Researcher: The target is pyridoxamine 5'-phosphate oxidase from *Actinomyces*, an enzyme that makes the active form of vitamin B6. The sequence may be only one domain of it.
Target sequence: MRAVPDSVAAYNSALPSVRDLVAPGTTVLFTTIDSEGPHTRPVLTQPDPAGRADHVGVLTTRTAHKIEQINGDARVTLAGPTPAPHTGWFSCTASAAVEDVPEAMGGPDVVRIDLTLTSGRVWTVYSSAPRDNEVHEIPIV
The binder is a nanobody.
Starting binder sequence: QVQLVESGGALVQPGGSLRLSCAASGFPVRLAIMRWYRQAPGKEREWVAGMDPAEGVTSYEDSVKGRFTISRDDARNTVYLQMNSLKPEDTAVYYCNVLGLGEYWGQGTQVTVSS

Modelled complex:
Amino acid sequence: MRAVPDSVAAYNSALPSVRDLVAPGTTVLFTTIDSEGPHTRPVLTQPDPAGRADHVGVLTTRTAHKIEQINGDARVTLAGPTPAPHTGWFSCTASAAVEDVPEAMGGPDVVRIDLTLTSGRVWTVYSSAPRDNEVHEIPIV
Amino acid sequence: QVQLVESGGALVQPGGSLRLSCAASGFPVRLAIMRWYRQAPGKEREWVAGMDPAEGVTSYEDSVKGRFTISRDDARNTVYLQMNSLKPEDTAVYYCNVLGLGEYWGQGTQVTVSS
């Protein structure tokens, strides 16, 4: 079975960090929680103004439902497909905090969600291997 | 190569209605904050309405609340501003704006409310 050894080596040697998977400009699925349960929607990740490697942002309006949800419960998740060369999915946990933005950045209606990344994992799929559902904990940075 | 092209500006009578369109390319409108601004002659550009990414929750400047409606058609990648009960003070160039990884503006479309 030629592909299994080659697939495992490529798979293991190139696994990304959480930071890589959610780097600014990435579209991810973002899940917040309230008394009705989890709520998921796509968001576009934003840079951290202070350059902290374990932080990423989301810009949204102050009236968005996700803001009320975060104010009630700061636990959130990010998820999405892994980029090439891996075929798979990732999920990570983060703690969310709502921040005002400078007027020059957004106007009166915009806030930033600051996400502190706390854990992550990758499910990878090989096209030819029975280990298509392997799970890996990955570093934050 | 983000592009925003506004259309629909016209001369209308007070009390009239008008719908502005903003055709977007280079990004999906559902992933960015989409906004309308306006600039009257001799005045600074002011925020009019906004829509959050994905959830589509809307917000409005007080003077237009109840008269203007921002909406979004994700399949056509287009944002609209429906303007009802127009007043002479609504006369301005209206600009579509997107805030995503950066901020981008359209060229503007002129709305004139005059008897």
Both are numbered sequentially along the chain shown. Which part of the target does the binder face?

Modeller: A mixed surface. Target L59, V110, P42 and L44 offer greasy contacts, R41 and K66 carry positive charge, and D109 is acidic. In the starting model, CDR1 of the binder places L31 on target T27 and P42, I33 on L59, T60 and V110, and R35 against G106 and D109. CDR2 sets D52 and E55 beside K66. In CDR3, L99 covers L59 and V110, while L101 rests on G25. Each structure and each verdict here is a prediction model's view of the interface, not a laboratory result.

Researcher: First step: R35->K + S59->N + L101->F, touching CDR1, CDR2 and CDR3. Describe the change in predicted affinity.

Modeller: Predicted affinity falls with these three substitutions, so the starting design remains the running best. R35 bonds through its side chain to the backbone of target G106 and forms a salt bridge with D109; K35 keeps only the first. N59 gains a hydrogen bond to target T63 and contact with D109, while F101 trades G25 for L44. Binder E55 also loses packing on K66. The missing charge pairing at D109 may contribute, but the three changes can't be separated.

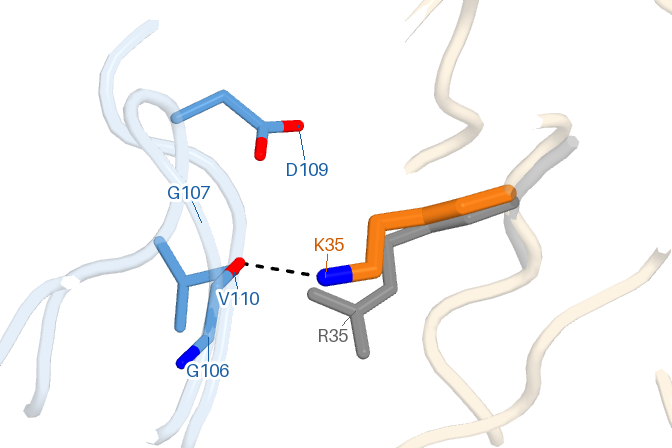
Close-up of R35->K near target G106, G107, D109 and V110, with the old side chain in gray, the new one in orange and the target's residues in blue. Dashes in these pictures mark polar contacts in a single prediction; the description keeps to bonds found in a majority of the models.

Researcher: Next, G50->S in CDR2, alone. If it were made, would binding to the target suffer?

Modeller: No, G50->S is predicted to improve binding, and it becomes the running best. G50 has only a slight contact with target D109. S50 hydrogen-bonds to D109 and packs against it, although framework residue W47 gives up its own hydrogen bond there. A likely reason is that serine brings a small polar group to an acidic residue, where glycine has no side chain to offer.

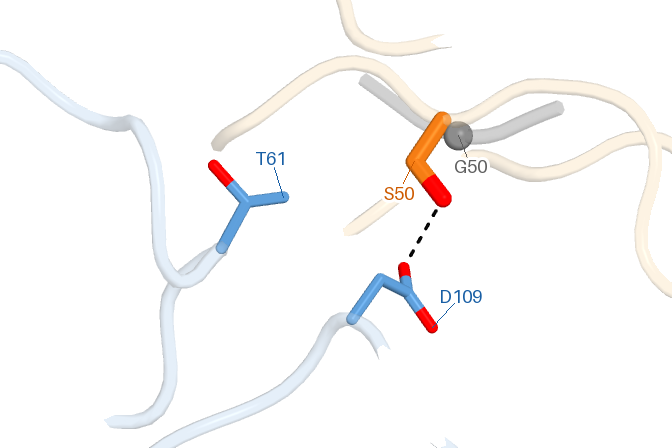
Close-up of G50->S, with target T61 and D109.

Researcher: Staying in CDR2, suppose someone swapped in D52->L + V57->F. Would that be an upgrade for binding?

Modeller: No, D52->L + V57->F is a large predicted downgrade, and the running best is kept. Before the change, D52 packs on target T61 and A64 and forms a salt bridge with K66, while V57 sits against T63, A64 and H65. The variant's placement is too uncertain to compare contacts. Leucine can't pair with K66 as an acid does, which may matter, but the larger side chain at 57 arrives in the same step.

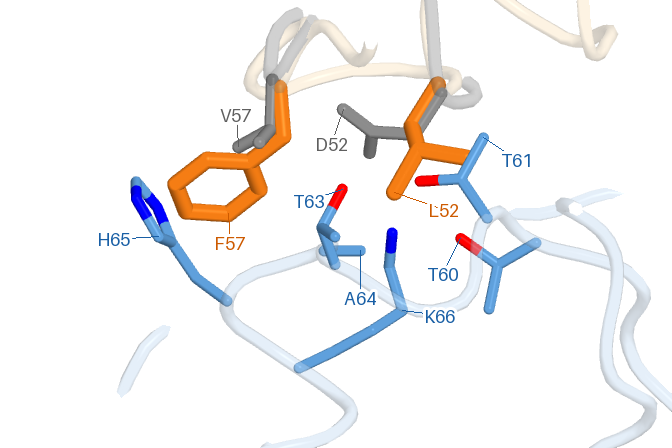
Close-up of D52->L + V57->F, laid onto the earlier design's pose, with target T60, T61, T63, A64, H65 and K66.

Researcher: Now CDR3. Were the binder to carry L99->S, how would it fare against the target relative to the running best?

Modeller: Likely far worse with L99->S, so the running best doesn't change. L99 packs on target L59 and V110, two hydrophobic residues. With S99 the model no longer settles on a trustworthy pose, so there are no new contacts to read. The substitution stands alone here, and the probable cause is that serine is too small and too polar to replace leucine on a greasy patch.

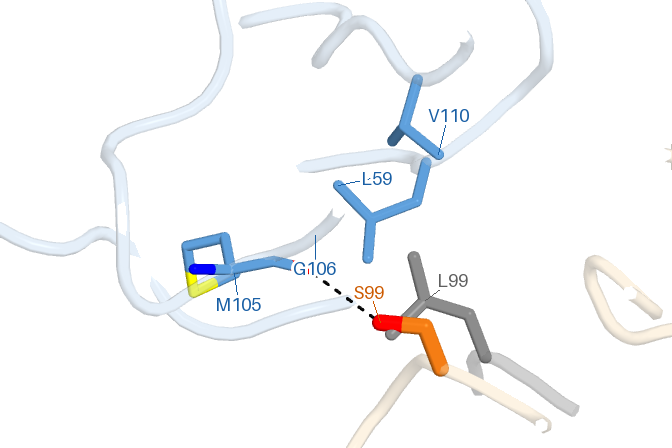
Close-up of L99->S, with target L59, M105, G106 and V110.

Researcher: Take L31->E + R35->P in CDR1, plus S59->N in CDR2. What change in predicted affinity follows?

Modeller: Predicted affinity falls steeply with L31->E + R35->P + S59->N, and the running best stands. The old L31 packs on target T27 and P42, R35 holds the backbone of G106 and pairs with D109, and S59 only brushes T63. No reliable pose emerges for the variant. Proline has no charge to offer D109, and glutamate is a poor match for the surface L31 covers; either could be responsible, or both.

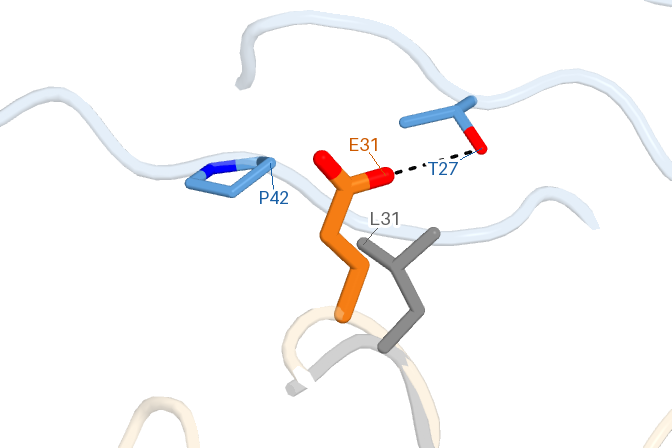
Close-up of L31->E, with target T27 and P42.

Researcher: Next comes P53->D in CDR2 with L101->M in CDR3. If both were made, would binding suffer?

Modeller: No, P53->D + L101->M is predicted to bind better, and the pair is carried forward. P53 makes only light contact with target L59, T60 and K66, whereas D53 forms a salt bridge with K66. L101 rests on G25; M101 reaches P24, G25 and L44. Binder D52 loses its packing on A64. An acid facing a lysine is a sensible source of the gain, but methionine's wider contact may share in it.

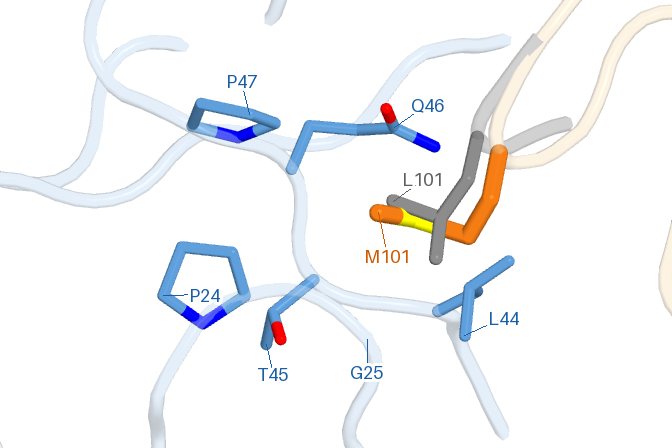
Close-up of L101->M, with target P24, G25, L44, T45, Q46 and P47.

Researcher: Suppose someone swapped in L31->V + I33->T in CDR1 and E55->G in CDR2. An upgrade?

Modeller: No, L31->V + I33->T + E55->G is a large predicted downgrade, and the running best holds. V31 keeps target P42 and adds V43 and L44. T33 has no lasting contact, where I33 covered L59, T60 and V110. G55 drops the salt bridges to R41 and K66 and the bonds to the backbone of H65 and K66. The whole pose shifts, and R35 loses both G106 and D109. The loss of E55's charge is a plausible factor, though not an isolated one.

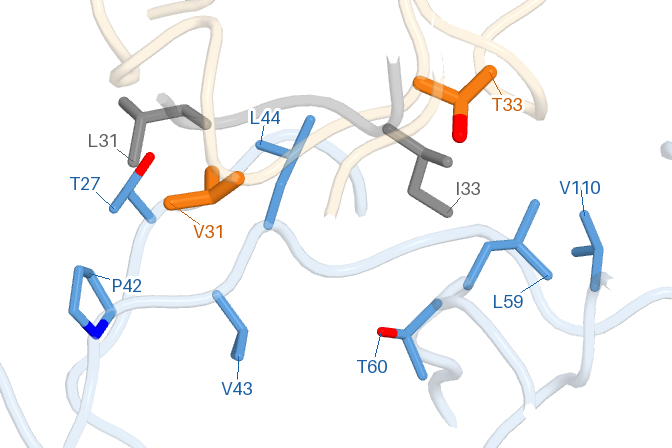
Close-up of L31->V + I33->T, with target T27, P42, V43, L44, L59, T60 and V110.

Researcher: Staying in CDR1, were the binder to carry L31->I + R35->K, how would it compare with the running best?

Modeller: Likely worse with L31->I + R35->K, so neither is adopted. I31 still packs on target P42, and K35 keeps both the bond to the backbone of G106 and the salt bridge with D109. The visible losses are elsewhere: I33 leaves L59 and V110, and A54 leaves R41. Those lost contacts may account for the drop, but nothing shows which substitution causes them.

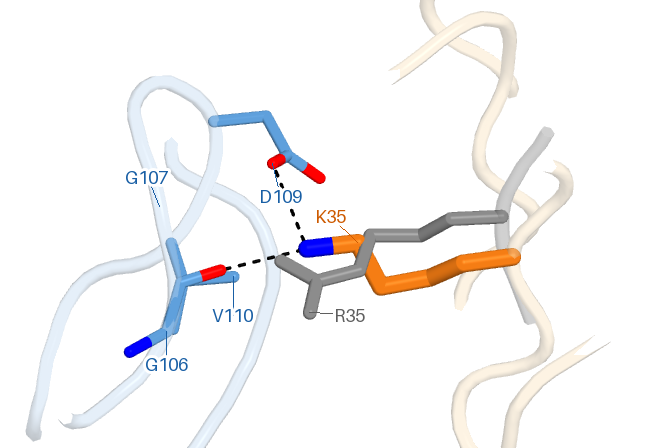
Close-up of R35->K in the current background, with target G106, G107, D109 and V110.

Researcher: Consider I33->G in CDR1 with D52->I + T58->F in CDR2. Describe the effect on predicted affinity.

Modeller: Predicted affinity drops sharply with I33->G + D52->I + T58->F, and the running best is unchanged. I33 packs on target L59, T60 and V110; D52 packs on T61 and pairs with K66; T58 has a glancing contact with T63. The model can't place the variant with confidence. Glycine removes the greasy side chain at 33 and isoleucine removes the charge at 52, so both are suspects, and F58 can't be cleared.

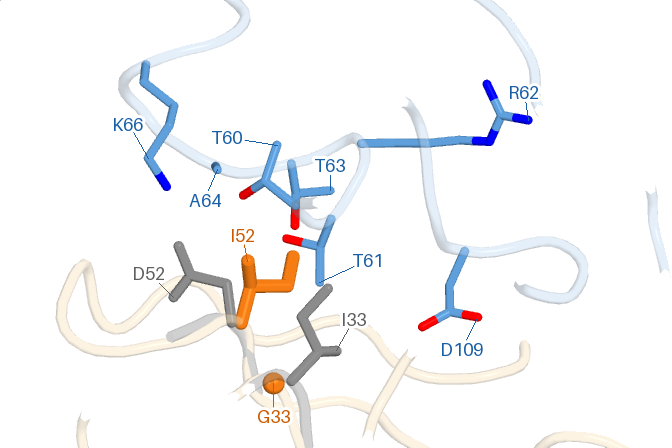
Close-up of I33->G + D52->I, laid onto the earlier design's pose, with target T60, T61, R62, T63, A64, K66 and D109.

Researcher: Back to CDR3, with L99->F alone. Would binding to the target suffer?

Modeller: Yes, L99->F is predicted to weaken binding greatly, and the running best keeps L99. F99 still packs on target L59 and V110 and even adds M105 and G106. However, neighboring G100 loses its backbone hydrogen bond to Q46, and M101 moves off L44 toward Q46 and P47. Phenylalanine is hydrophobic but bulkier, so it probably crowds a space that suits leucine.

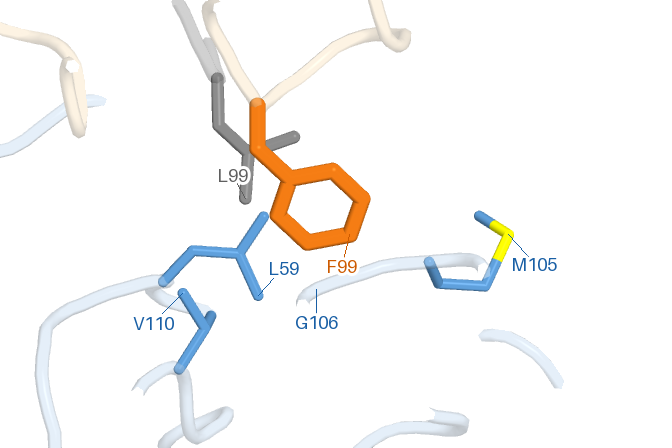
Close-up of L99->F, with target L59, M105, G106 and V110.

Researcher: Suppose E103->I were swapped in, further along CDR3. Would that be an upgrade?

Modeller: No, E103->I alone looks like a wash, so it isn't carried forward. E103 only grazes target A104, while I103 packs on M105. R35 also gains contact with G106, and S50 with D109. These additions bring no predicted benefit. Position 103 seems to tolerate either a charged or a hydrophobic side chain, perhaps because the original glutamate does so little there.

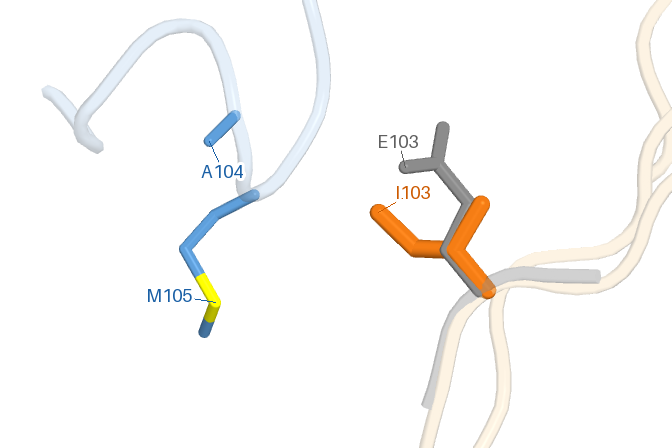
Close-up of E103->I, with target A104 and M105.

Researcher: Now the same E103->I, joined by A32->Y in CDR1 and G100->R in CDR3. How would this binder fare against the running best?

Modeller: Likely better with A32->Y + G100->R + E103->I, and all three enter the running best. A32 has no lasting contact; Y32 packs on target L44. R100 keeps the backbone hydrogen bond to Q46 that G100 made, and I103 only skims A104 and G106. S50 gains packing on D109, while I33 loses L59 and V110. The contacts don't single out a cause, and the arginine side chain shows no clear contact of its own.

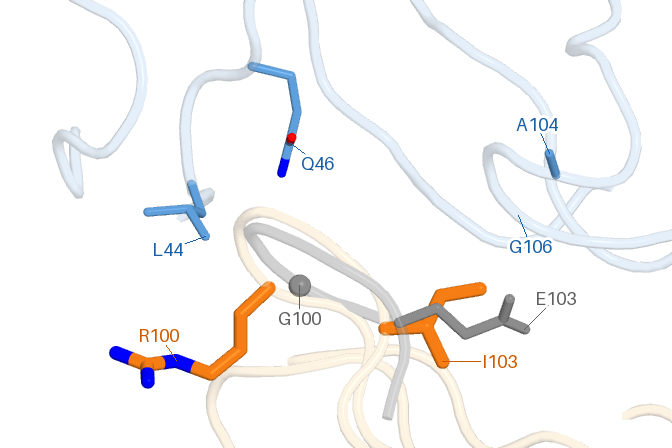
Close-up of G100->R + E103->I, with target L44, Q46, A104 and G106.

Researcher: With those in place, revisit L99->F. What happens to predicted affinity in this background?

Modeller: Predicted affinity again falls far with L99->F, and the running best retains leucine. F99 packs on target L59 and M105 but no longer on V110. I33 regains L59, and M101 loses L44. Since the same substitution fares as badly in two backgrounds, excess size at 99 remains the likeliest explanation.

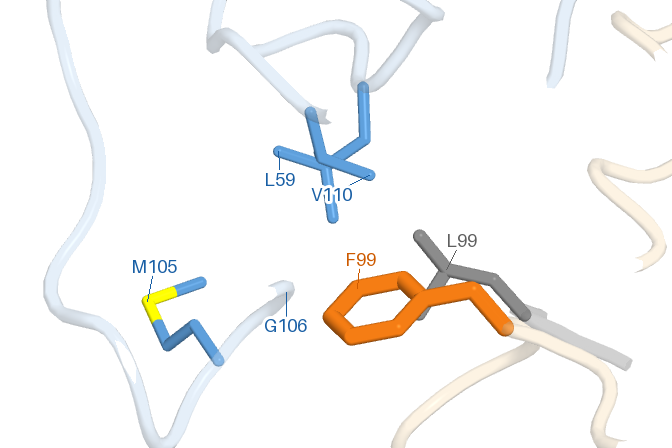
Close-up of L99->F in the updated background, with target L59, M105, G106 and V110.

Researcher: Try trimming two side chains: L31->A in CDR1 and A54->G in CDR2. If both were made, would binding suffer?

Modeller: Yes, L31->A + A54->G is predicted to cost a great deal, and the running best stays put. L31 and A54 both pack on target P42, and neither replacement holds a steady contact. Binder D52 also loses hydrogen bonds to T60 and the backbone of T61, and E55 loses one to the backbone of K66. Less hydrophobic surface against P42 is a reasonable explanation, shared between the two positions.

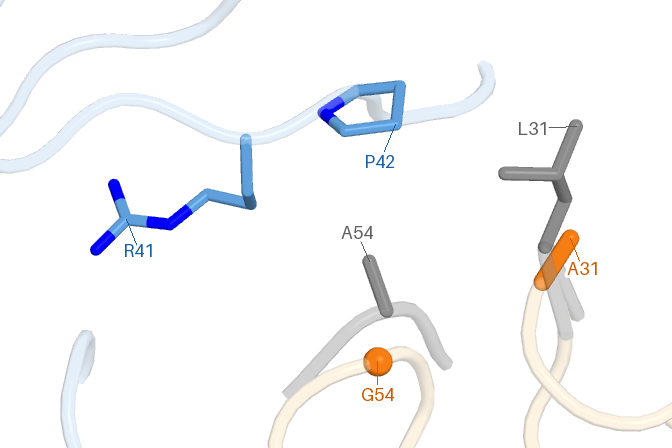
Close-up of L31->A + A54->G, with target R41 and P42.

Researcher: In CDR3, suppose L99->T + M101->I were swapped in. An upgrade for binding?

Modeller: No, L99->T + M101->I is a large predicted downgrade, and the running best is kept. T99 holds target L59 but loses V110. I101 touches G25 and Q46, giving up P24 and L44. I33 gains L59, while S50 loses its packing on D109. Threonine is smaller and more polar than leucine, which probably hurts at 99, though the change at 101 may add to it.

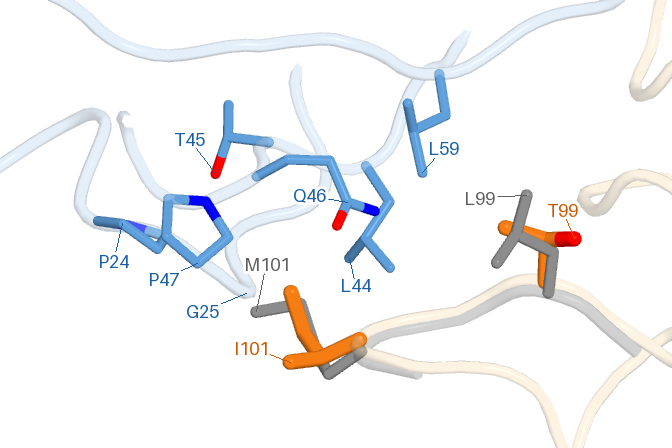
Close-up of L99->T + M101->I, with target P24, G25, L44, T45, Q46, P47 and L59.

Researcher: Were the binder to carry S50->Y + D53->E + E55->W, all in CDR2, how would it fare?

Modeller: Likely far worse with S50->Y + D53->E + E55->W, so the running best remains. S50 bonds to target D109, D53 pairs with K66, and E55 pairs with R41 and K66 while bonding to the backbone of H65 and K66. The variant has no dependable pose. E53 preserves the negative charge, but W55 can't replace the one lost at 55, a plausible weakness. Y50's added bulk could also matter.

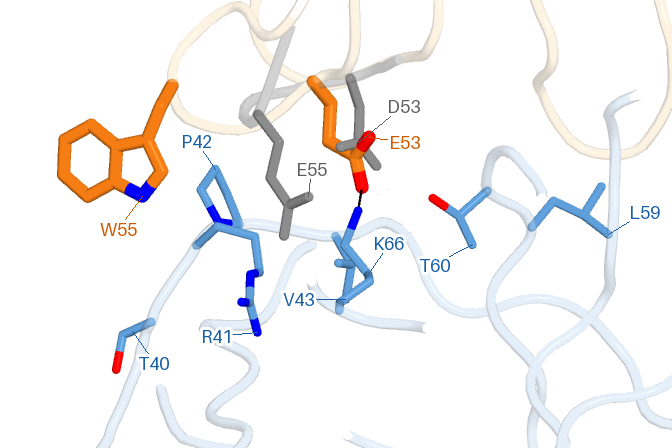
Close-up of D53->E + E55->W, with target T40, R41, P42, V43, L59, T60 and K66.

Researcher: Consider Y32->N in CDR1, by itself. Describe the change in predicted affinity.

Modeller: Predicted affinity holds steady with Y32->N, so the running best keeps Y32. The tyrosine packs on target L44, while N32 only grazes it; meanwhile I33 picks up L59. Asparagine is smaller and lacks the aromatic ring, so that ring's contact with L44 seems to be worth little on its own.

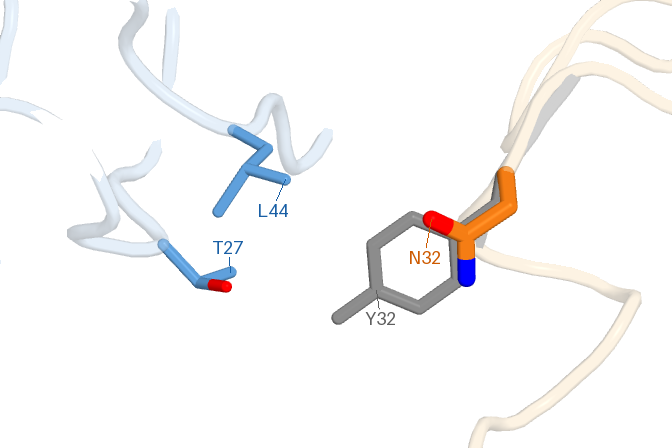
Close-up of Y32->N, with target T27 and L44.

Researcher: Which design is the overall best, and how does it differ from the start?

Modeller: It is the one carrying A32->Y, G50->S, P53->D, G100->R, L101->M and E103->I. It is predicted to bind far better than the starting design, with a confidently modelled interface.
Final binder sequence: QVQLVESGGALVQPGGSLRLSCAASGFPVRLYIMRWYRQAPGKEREWVASMDDAEGVTSYEDSVKGRFTISRDDARNTVYLQMNSLKPEDTAVYYCNVLRMGIYWGQGTQVTVSS

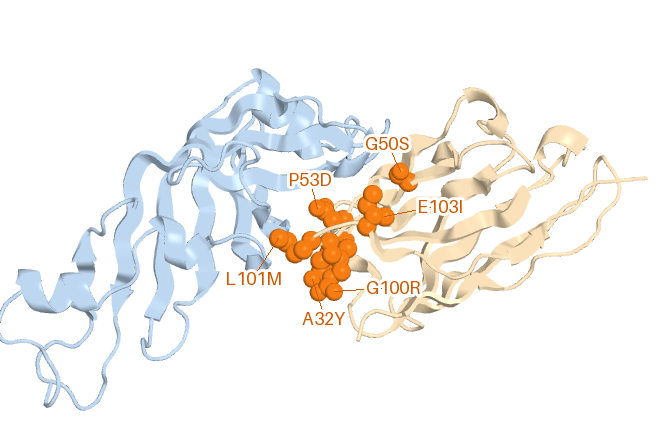
The whole final complex, with the target in pale blue, the binder in pale orange and the side chains that differ from the start as orange spheres.

Researcher: What does this target want from a binder?

Modeller: The clearest preference is at binder position 99, which faces target L59 and V110. The predictions favor leucine: serine and phenylalanine each fail alone, and threonine fails alongside another change. Avoid both polar and oversized side chains there.

Near target K66 and R41, they favor acids at 52, 53 and 55. Every step that removes the charge at 52 or 55 ranks far worse, though always with other substitutions. D53 arrives in a winning pair, so its own share is unknown.

At target D109, serine at 50 is a clear predicted gain over glycine. Arginine at 35 is the safer choice, since both steps with lysine and the one with proline rank lower, but always in combination.

Around target P42, L59 and V110, keep hydrophobic side chains at 31 and 33. Polar, charged or much smaller replacements there appear only in poorly ranked combinations. Methionine at 101 is promising, but it's not proven by itself.

Positions 32 and 103 look more forgiving: asparagine matches tyrosine at 32, and isoleucine matches glutamate at 103. An added contact is therefore not a guaranteed gain. The predictions favor matching charge and size at the positions that carry the interface.